Researcher: The target is a type II toxin-antitoxin system VapC family toxin from Dietzia.

Target sequence: MTVLLDTHLILWWMSGSPGVGPRSRALLSSSPSRYCSAVSIWEIALKKSRGKLDVVDGFEDQIPSMGMTHLPIDATHAAAVSAVSLPHRDPFDQLLVAQAQVDGLRLLTADAAILSAGLEFVLDARE

Starting minibinder: GYFLFKFEGASAAFVVYKDGDEDDLDVFLLFPDNTAVHIDSDGKTKTMNIDFDEAMRLVKKKAQ

Backbone model:
Amino acid sequence: MTVLLDTHLILWWMSGSPGVGPRSRALLSSSPSRYCSAVSIWEIALKKSRGKLDVVDGFEDQIPSMGMTHLPIDATHAAAVSAVSLPHRDPFDQLLVAQAQVDGLRLLTADAAILSAGLEFVLDARE
Amino acid sequence: GYFLFKFEGASAAFVVYKDGDEDDLDVFLLFPDNTAVHIDSDGKTKTMNIDFDEAMRLVKKKAQ
């Protein structure tokens, strides 16, 4: 099954941090693709521009060499945000959930707010 | 204020915010076919058919 990574997991994957549980590691190694959404690239770029995150310029070019696949968004994903119900108002999280739902992907995350929504296609990265 | 980004799949992405409130964001996404989607701070969406210059004008007006 194909997996969409949330922004935190992408940063972890880029840094080699061992923040992912054993079930999630097995899923990631057996999946044909690990998707990196354009939404996450946008969020990283925004945080970098605001001084909140230290990443190199051009980091997005390294995504394929790290075993992830870029996934673009379109207007269908953006419009689907109105069907997303999350306990917080983070537009990046809303867009990621909307994209996973529309594209039939599993969203892997450790974010408690996203996990608390009880969505069937959302998987807990800590497991 | 606002930030302008370009990324794969969209012609432009704008994040509109009030200074000191990073949790209350409006987002405008403009796609190559001049479809634009506005996501307000409540997560409600509105689809529009506007070009980049008109999208920029709307974003600047809302950022005031």
């Amino acid at each position: 099954m194909t997996v969409l990574l949330d922004t935190h997991l992408i940063l972890w994957w880029m840094s080699g941090s061992p923040g992912v549980g054993p079930r999630s590691r097995a899923l990631l190694s057996s999946s044909p693709s690990r998707y990196c959404s354009a939404v996450s690239i946008w969020e990283i770029a925004l945080k970098k521009s605001r001084g909140k995150l230290d990443v190199v310029d051009g980091f997005e070019d390294q995504i394929p060499s790290m075993g992830m696949t870029h996934l673009p968004i379109d207007a269908t994903h953006a419009a689907a945000v109105s069907a997303v119900s999350l306990p917080h108002r983070d537009p990046f999280d809303q867009l990621l959930v909307a994209q996973a739902q529309v594209d039939g992907l599993r969203l892997l995350t450790a974010d408690a707010a996203i996990l608390s929504a009880g969505l069937e296609f959302v998987l807990d990265a800590r497991e | 204020g606002y930030f302008l980004f370009k990324f794969e799949g969209a012609s432009a992405a704008f994040v509109v915010y009030k200074d000191g409130d990073e949790d209350d964001l409006d987002v405008f996404l403009l796609f190559p076919d001049n479809t634009a989607v506005h996501i307000d701070s409540d997560g409600k969406t509105k689809t529009m058919n506007i070009d980049f210059d008109e999208a920029m004008r709307l974003v600047k007006k809302k950022a005031q």

Modeller: The structures and binding effects here, however plausible, are computed rather than measured.

Researcher: Is a binder with the loop mutations E8Q and S41V predicted to bind more tightly than the starting design?

Modeller: No, predicted binding is essentially unchanged. Glu8 has no steady contact, and Gln8 only grazes the target's Asp61 and His70. Serine or valine at 41 just brushes target Arg89. Neither mutation is kept.

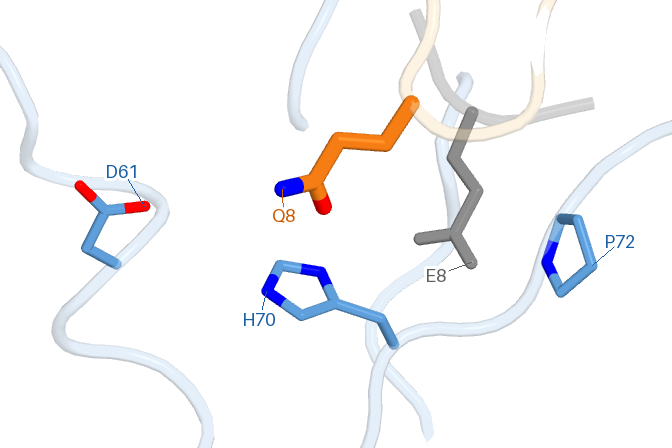
E8Q near target Asp61, His70 and Pro72, with the old side chain gray, the new one orange and target residues blue. These views use one predicted model apiece and draw its polar contacts as dashes; only those that persist from model to model count as bonds in the text.

Researcher: Estimate whether G43Y and T45I, in the binder's fifth strand, improve, impair or maintain binding.

Modeller: They likely impair it, so the starting design stays. Gly43 hardly reaches the target, whereas Tyr43 rests against target Arg89 and Gln94 and hydrogen-bonds to the backbone from His88 to Asp90. Ile45 keeps threonine's contacts with target Val81 and Ser82. These contacts don't explain the decline.

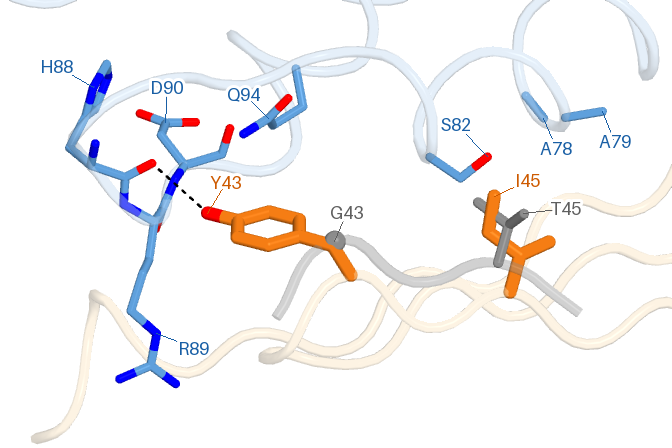
G43Y and T45I with target Ser82, His88, Arg89, Asp90 and Gln94.

Researcher: How would you classify F3Y in the first strand with D42T in a loop: enhancing, neutral or detrimental?

Modeller: Neutral in the prediction, and not kept. Tyr3 retains phenylalanine's contact with target Leu46 and also reaches Ser49 and Arg50, while Thr42 gives up aspartate's salt bridge to target Arg89. The effects may cancel, or both may be small.

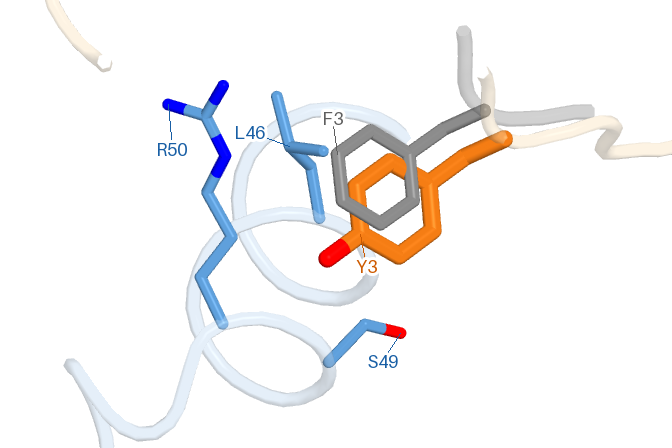
F3Y beside target Leu46, Ser49 and Arg50.

Researcher: Do D23E in a loop and L29K in the third strand tighten predicted binding?

Modeller: No, it is far weaker, with no reliable placement of the binder. Asp23 only skims target Arg89, but Leu29 normally sits against target Trp42 and Leu95. Burying lysine's charge on that hydrophobic surface is the more plausible cause.

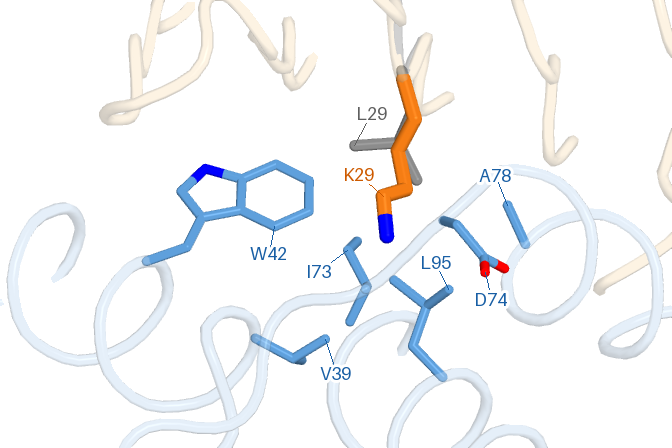
L29K, overlaid on the earlier pose, with target Trp42, Ile73, Ala78 and Leu95.

Researcher: What do you expect from the loop mutation E22D with L29W?

Modeller: Likely a large impairment, again without a trustworthy pose. The binder's Glu22 forms salt bridges with target Arg50 and Lys52, which the shorter aspartate might miss. Tryptophan is hydrophobic but may be too bulky for Leu29's place. Either could contribute.

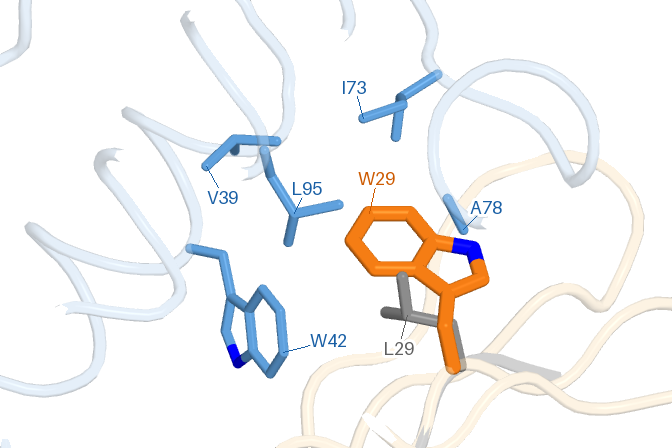
L29W among target Trp42, Ile73, Ala78 and Leu95.

Researcher: Classify the effect of F5D and F7E, both in the first strand.

Modeller: Predicted to be detrimental. Phe5 lies against target Trp42 and Ala45, and Phe7 against target Ala38, Trp42 and Ile73. Neither acidic replacement makes a steady contact, presumably because carboxylates prefer water to this nonpolar patch.

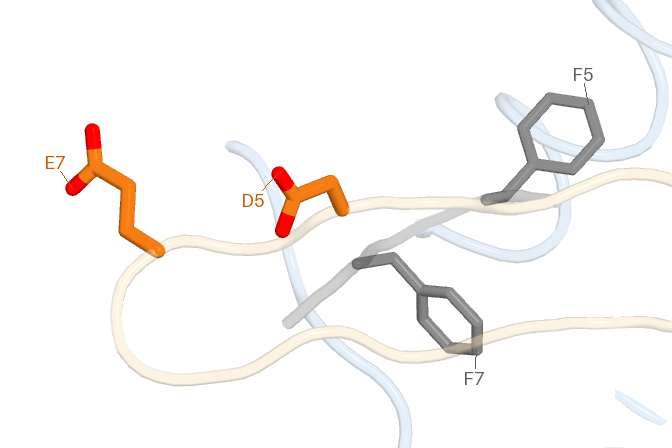
F5D and F7E, with the old binder overlaid on the new pose and no target residue near enough to draw.

Researcher: Does A13Q in the second strand, with F31Y in the third, bind more tightly than the best design so far?

Modeller: No, predicted binding is much weaker, and the pose is uncertain. Ala13 normally touches target Trp42, while Phe31 nestles against target Ile73, Asp74, Ala75 and Ala78. Both mutations add size and polarity where there may be little room.

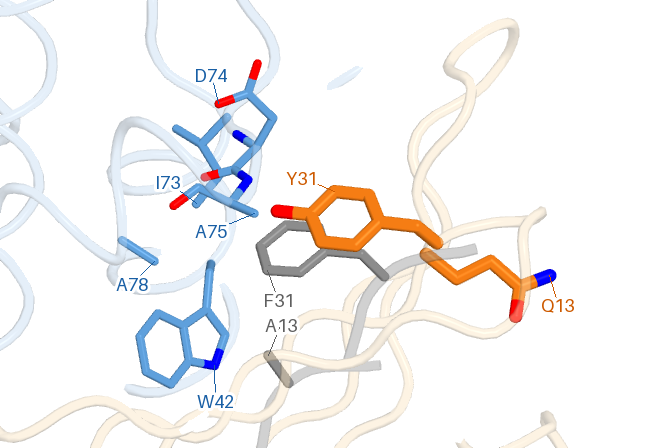
F31Y and A13Q with target Trp42, Ile73, Asp74, Ala75 and Ala78.

Researcher: Estimate the effect of pairing F31Y with the loop mutation L25E instead.

Modeller: It likely impairs binding severely, and no dependable pose emerges. Leu25 only grazes target Pro91 in the starting design, so suspicion falls on the shared F31Y. Its hydroxyl may be crowded or buried without a partner, though it is never tested alone.

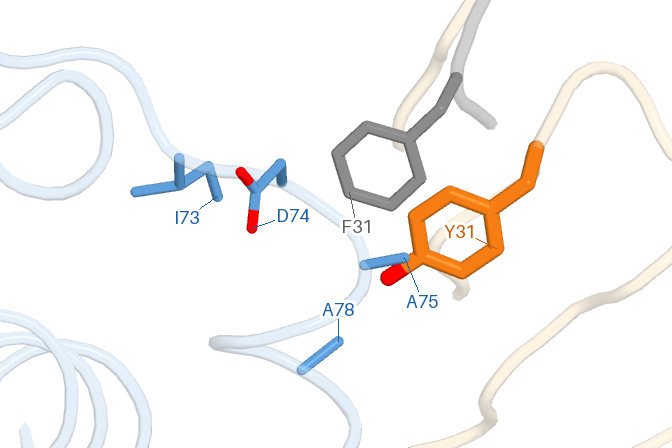
F31Y against target Ile73, Asp74, Ala75 and Ala78.

Researcher: Are T35W in the fourth strand and T45V enhancing, neutral or detrimental?

Modeller: Neutral, as modelled, so the starting design stays. Trp35 touches target Ala75 just as threonine does, and Val45 preserves the contacts with target Val81 and Ser82. Phe31 loses target Ile73. The large new ring finds no additional partner.

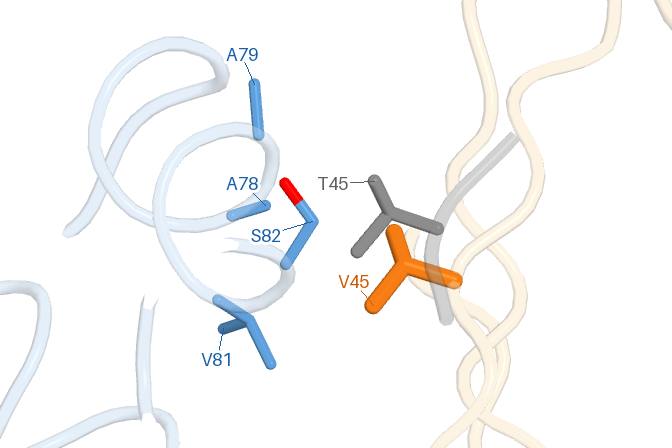
T45V beside target Ala78, Ala79, Val81 and Ser82.

Researcher: Is binding predicted to be tighter with F5I and the fourth-strand mutation V37T?

Modeller: No, it is about the same, and neither is kept. Ile5 still meets target Trp42 and Ala45, suggesting that hydrophobic character matters more there than a ring. Thr37, shaped like valine, still meets target Ala78. Nearby, contact with Trp42 passes from the binder's Ala13 to its Ala12.

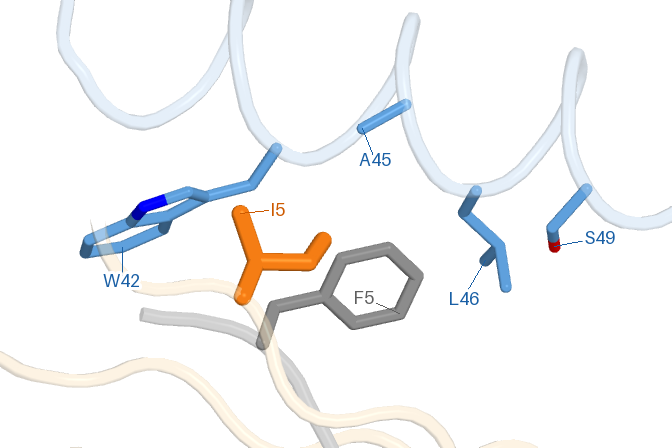
F5I with target Trp42, Ala45, Leu46 and Ser49.

Researcher: Would A12I and F14Q, in the second strand, improve, impair or maintain binding?

Modeller: They likely improve it, making this the best design so far. Ala12 has no steady contact, but Ile12 fits against target Trp42, Leu46 and Phe92. Phe14 only brushes Trp42, whereas Gln14 rests on Leu46. The binder's Ala13 and Val15 lose contacts, while Phe7 gains target Ile41, Glu60 and His70. The strand seems to settle differently, with isoleucine covering a hydrophobic patch, though the credit belongs to the pair.

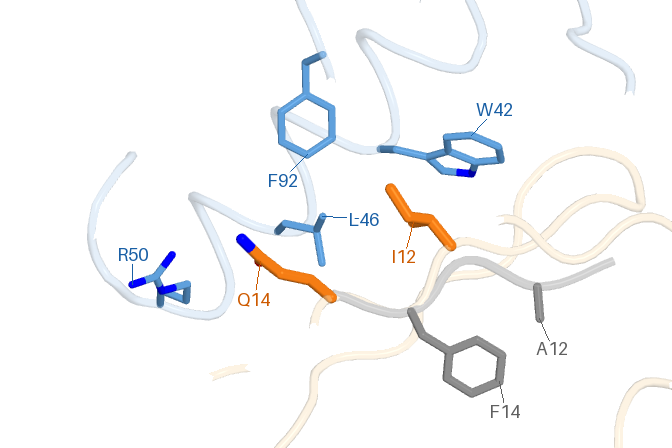
A12I and F14Q with target Trp42, Leu46, Arg50 and Phe92, the old binder overlaid on the new pose.

Researcher: Building on that design, how do you classify F7A and L25A?

Modeller: Detrimental to predicted affinity. Phe7 spans target Ala38, Ile41, Glu60 and His70, and Leu25 now leans on target Pro91. Both alanines lose steady contact, probably being too short, and Phe31 slips off target Ile73.

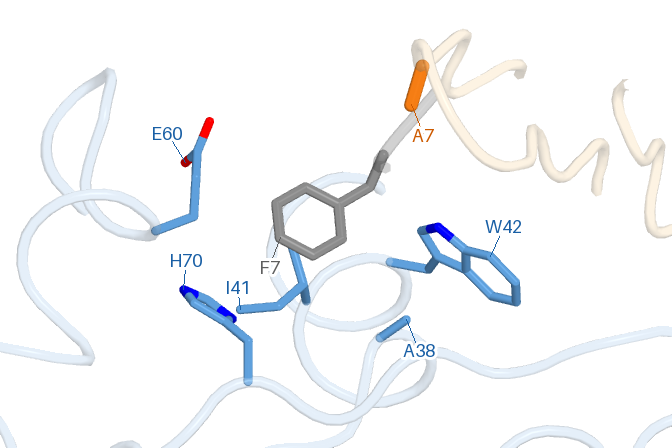
F7A near target Ala38, Ile41, Trp42, Glu60 and His70.

Researcher: Do F7E and F31K give tighter binding than the best design so far?

Modeller: No, computed binding is far weaker, with no credible pose. Both rings, which cover the target around Ile41 and Ala78 respectively, become charged side chains. Glu7 would also approach target Glu60, where repulsion could add to the cost.

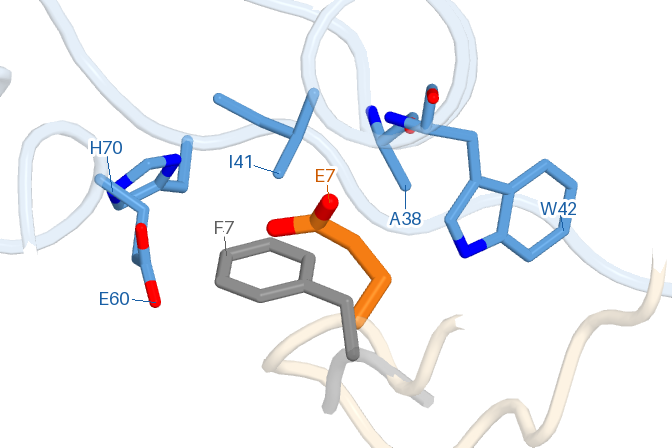
F7E, overlaid on the earlier pose, with target Ala38, Ile41, Trp42, Glu60 and His70.

Researcher: Estimate the effect of A10V and S11W in the second strand.

Modeller: They likely maintain binding and are not carried forward. Val10 touches target Trp42 as alanine does. Ser11 skims that residue, but Trp11 makes no steady contact, so its bulk appears to go unused.

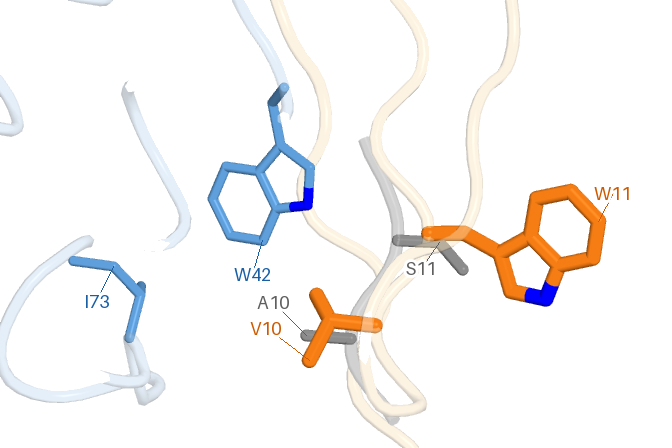
A10V and S11W near target Trp42 and Ile73.

Researcher: Enhancing, neutral or detrimental: V27M and F31L, in the third strand?

Modeller: Detrimental, by prediction. Met27 keeps valine's contact with target Pro91 and adds Phe92. Leu31, however, holds target Asp74 and Ala75 while losing Ile73 and Ala78, and Ile12 loses target Leu46. Leucine may fill this site less completely than a flat ring.

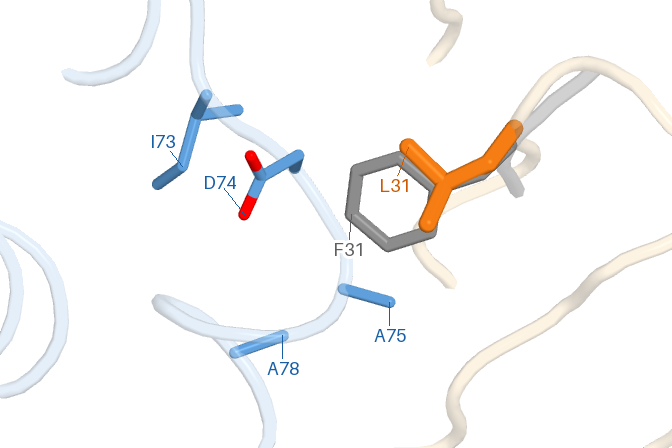
F31L beside target Ile73, Asp74, Ala75 and Ala78.

Researcher: Does the variant with F3E and E8R bind more tightly?

Modeller: Yes, it is predicted to, and it becomes the best design so far. Phe3 rests on target Ser49, whereas Glu3 lies along target Leu46 and forms a salt bridge with Arg50. Arg8 settles on target His70, which glutamate only grazes. Gln14 also gains a hydrogen bond to Arg50, although Phe5 trades target Ile41 and Trp42 for Leu46, and Glu22 loses its bridge to target Lys52. Charge pairing at Arg50 plausibly helps, but neither mutation is isolated.

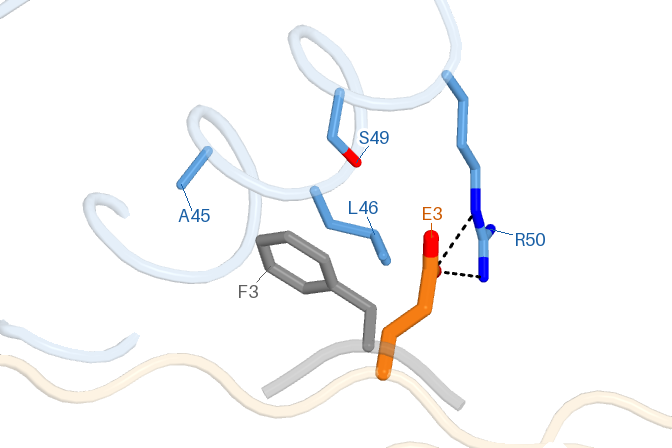
F3E with target Ala45, Leu46, Ser49 and Arg50.

Researcher: From there, do the loop mutations D24L and L25D improve, impair or maintain binding?

Modeller: They likely maintain it and are not kept. Neither residue at 24 engages the target. Asp25 retains leucine's contact with target Pro91 but loses Arg89, forming no salt bridge. This loop seems fairly tolerant.

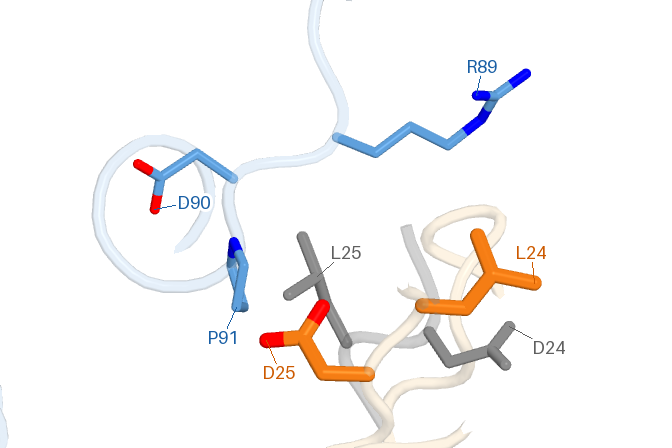
L25D and D24L near target Arg89, Asp90 and Pro91.

Researcher: How would you classify L29F with S41A?

Modeller: Strongly detrimental in the model. Ala41, like serine, only brushes target Arg89. Phe29 keeps target Leu95 but exchanges Trp42 for Ile73 and Ala78. Meanwhile Phe31 loses Ala78 and Ile12 loses target Phe92, suggesting that the ring displaces its neighbours.

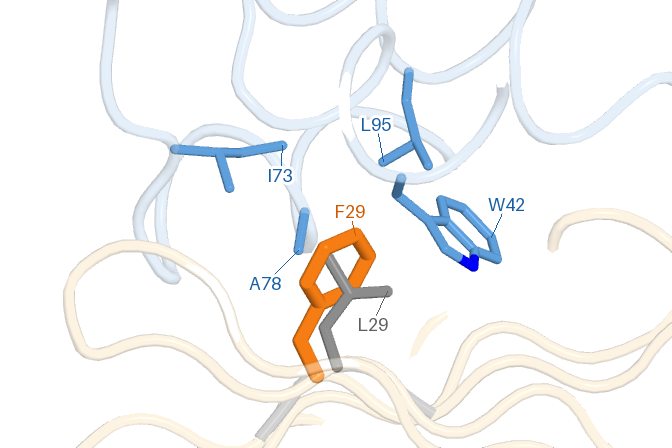
L29F among target Trp42, Ile73, Ala78 and Leu95.

Researcher: Is L29F combined with L25D expected to bind more tightly?

Modeller: No, predicted binding is far weaker. Phe29 again leaves target Trp42, touching Ala78 and Leu95, and Asp25 comes off target Pro91. Ile12 loses target Phe92 and Gln14 its hydrogen bond, though Glu22 gains salt bridges. Since L25D is tolerated alongside D24L, L29F is the likelier cause.

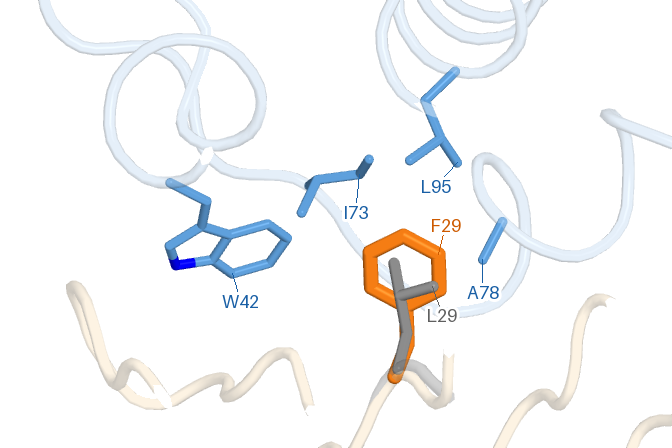
L29F with target Trp42, Ile73, Ala78 and Leu95.

Researcher: Which design is best overall?

Modeller: The one carrying F3E, E8R, A12I and F14Q. It is predicted to bind far better than the start, with a confidently modelled interface.

Final sequence: GYELFKFRGASIAQVVYKDGDEDDLDVFLLFPDNTAVHIDSDGKTKTMNIDFDEAMRLVKKKAQ

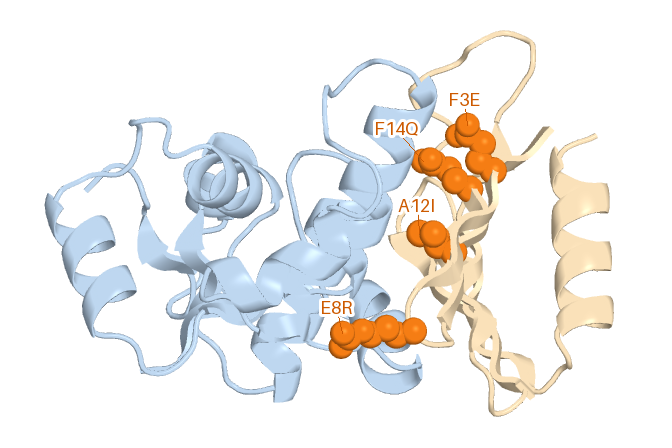
The final complex, with the target pale blue, the binder pale orange and side chains that differ from the start as orange spheres.

Researcher: What does this target want from a binder?

Modeller: The predictions favor a sheet of well-fitted hydrophobic side chains laid across the target's helices. At the centre, binder Ile12 meets target Trp42 and Phe92, and Leu29 meets Trp42 and Leu95. Phe7 covers the target around Ala38 and Ile41, and Phe31 the stretch from Ile73 to Ala78. Binder position 5 suits phenylalanine and seems to accept isoleucine, while Val27, Val37, Ile39 and Thr45 extend the packing.

At the rim, they favor polar partners: binder Glu3 and Gln14 toward target Arg50, and Arg8 against target His70.

They argue against charges at binder positions 5, 7, 29 and 31, larger rings in place of Leu29, shrinking Phe7, and even tyrosine or leucine in place of Phe31. Extra bulk at 11 or 35 brings no evident benefit. Because the mutations come in pairs, each single-position preference remains an inference.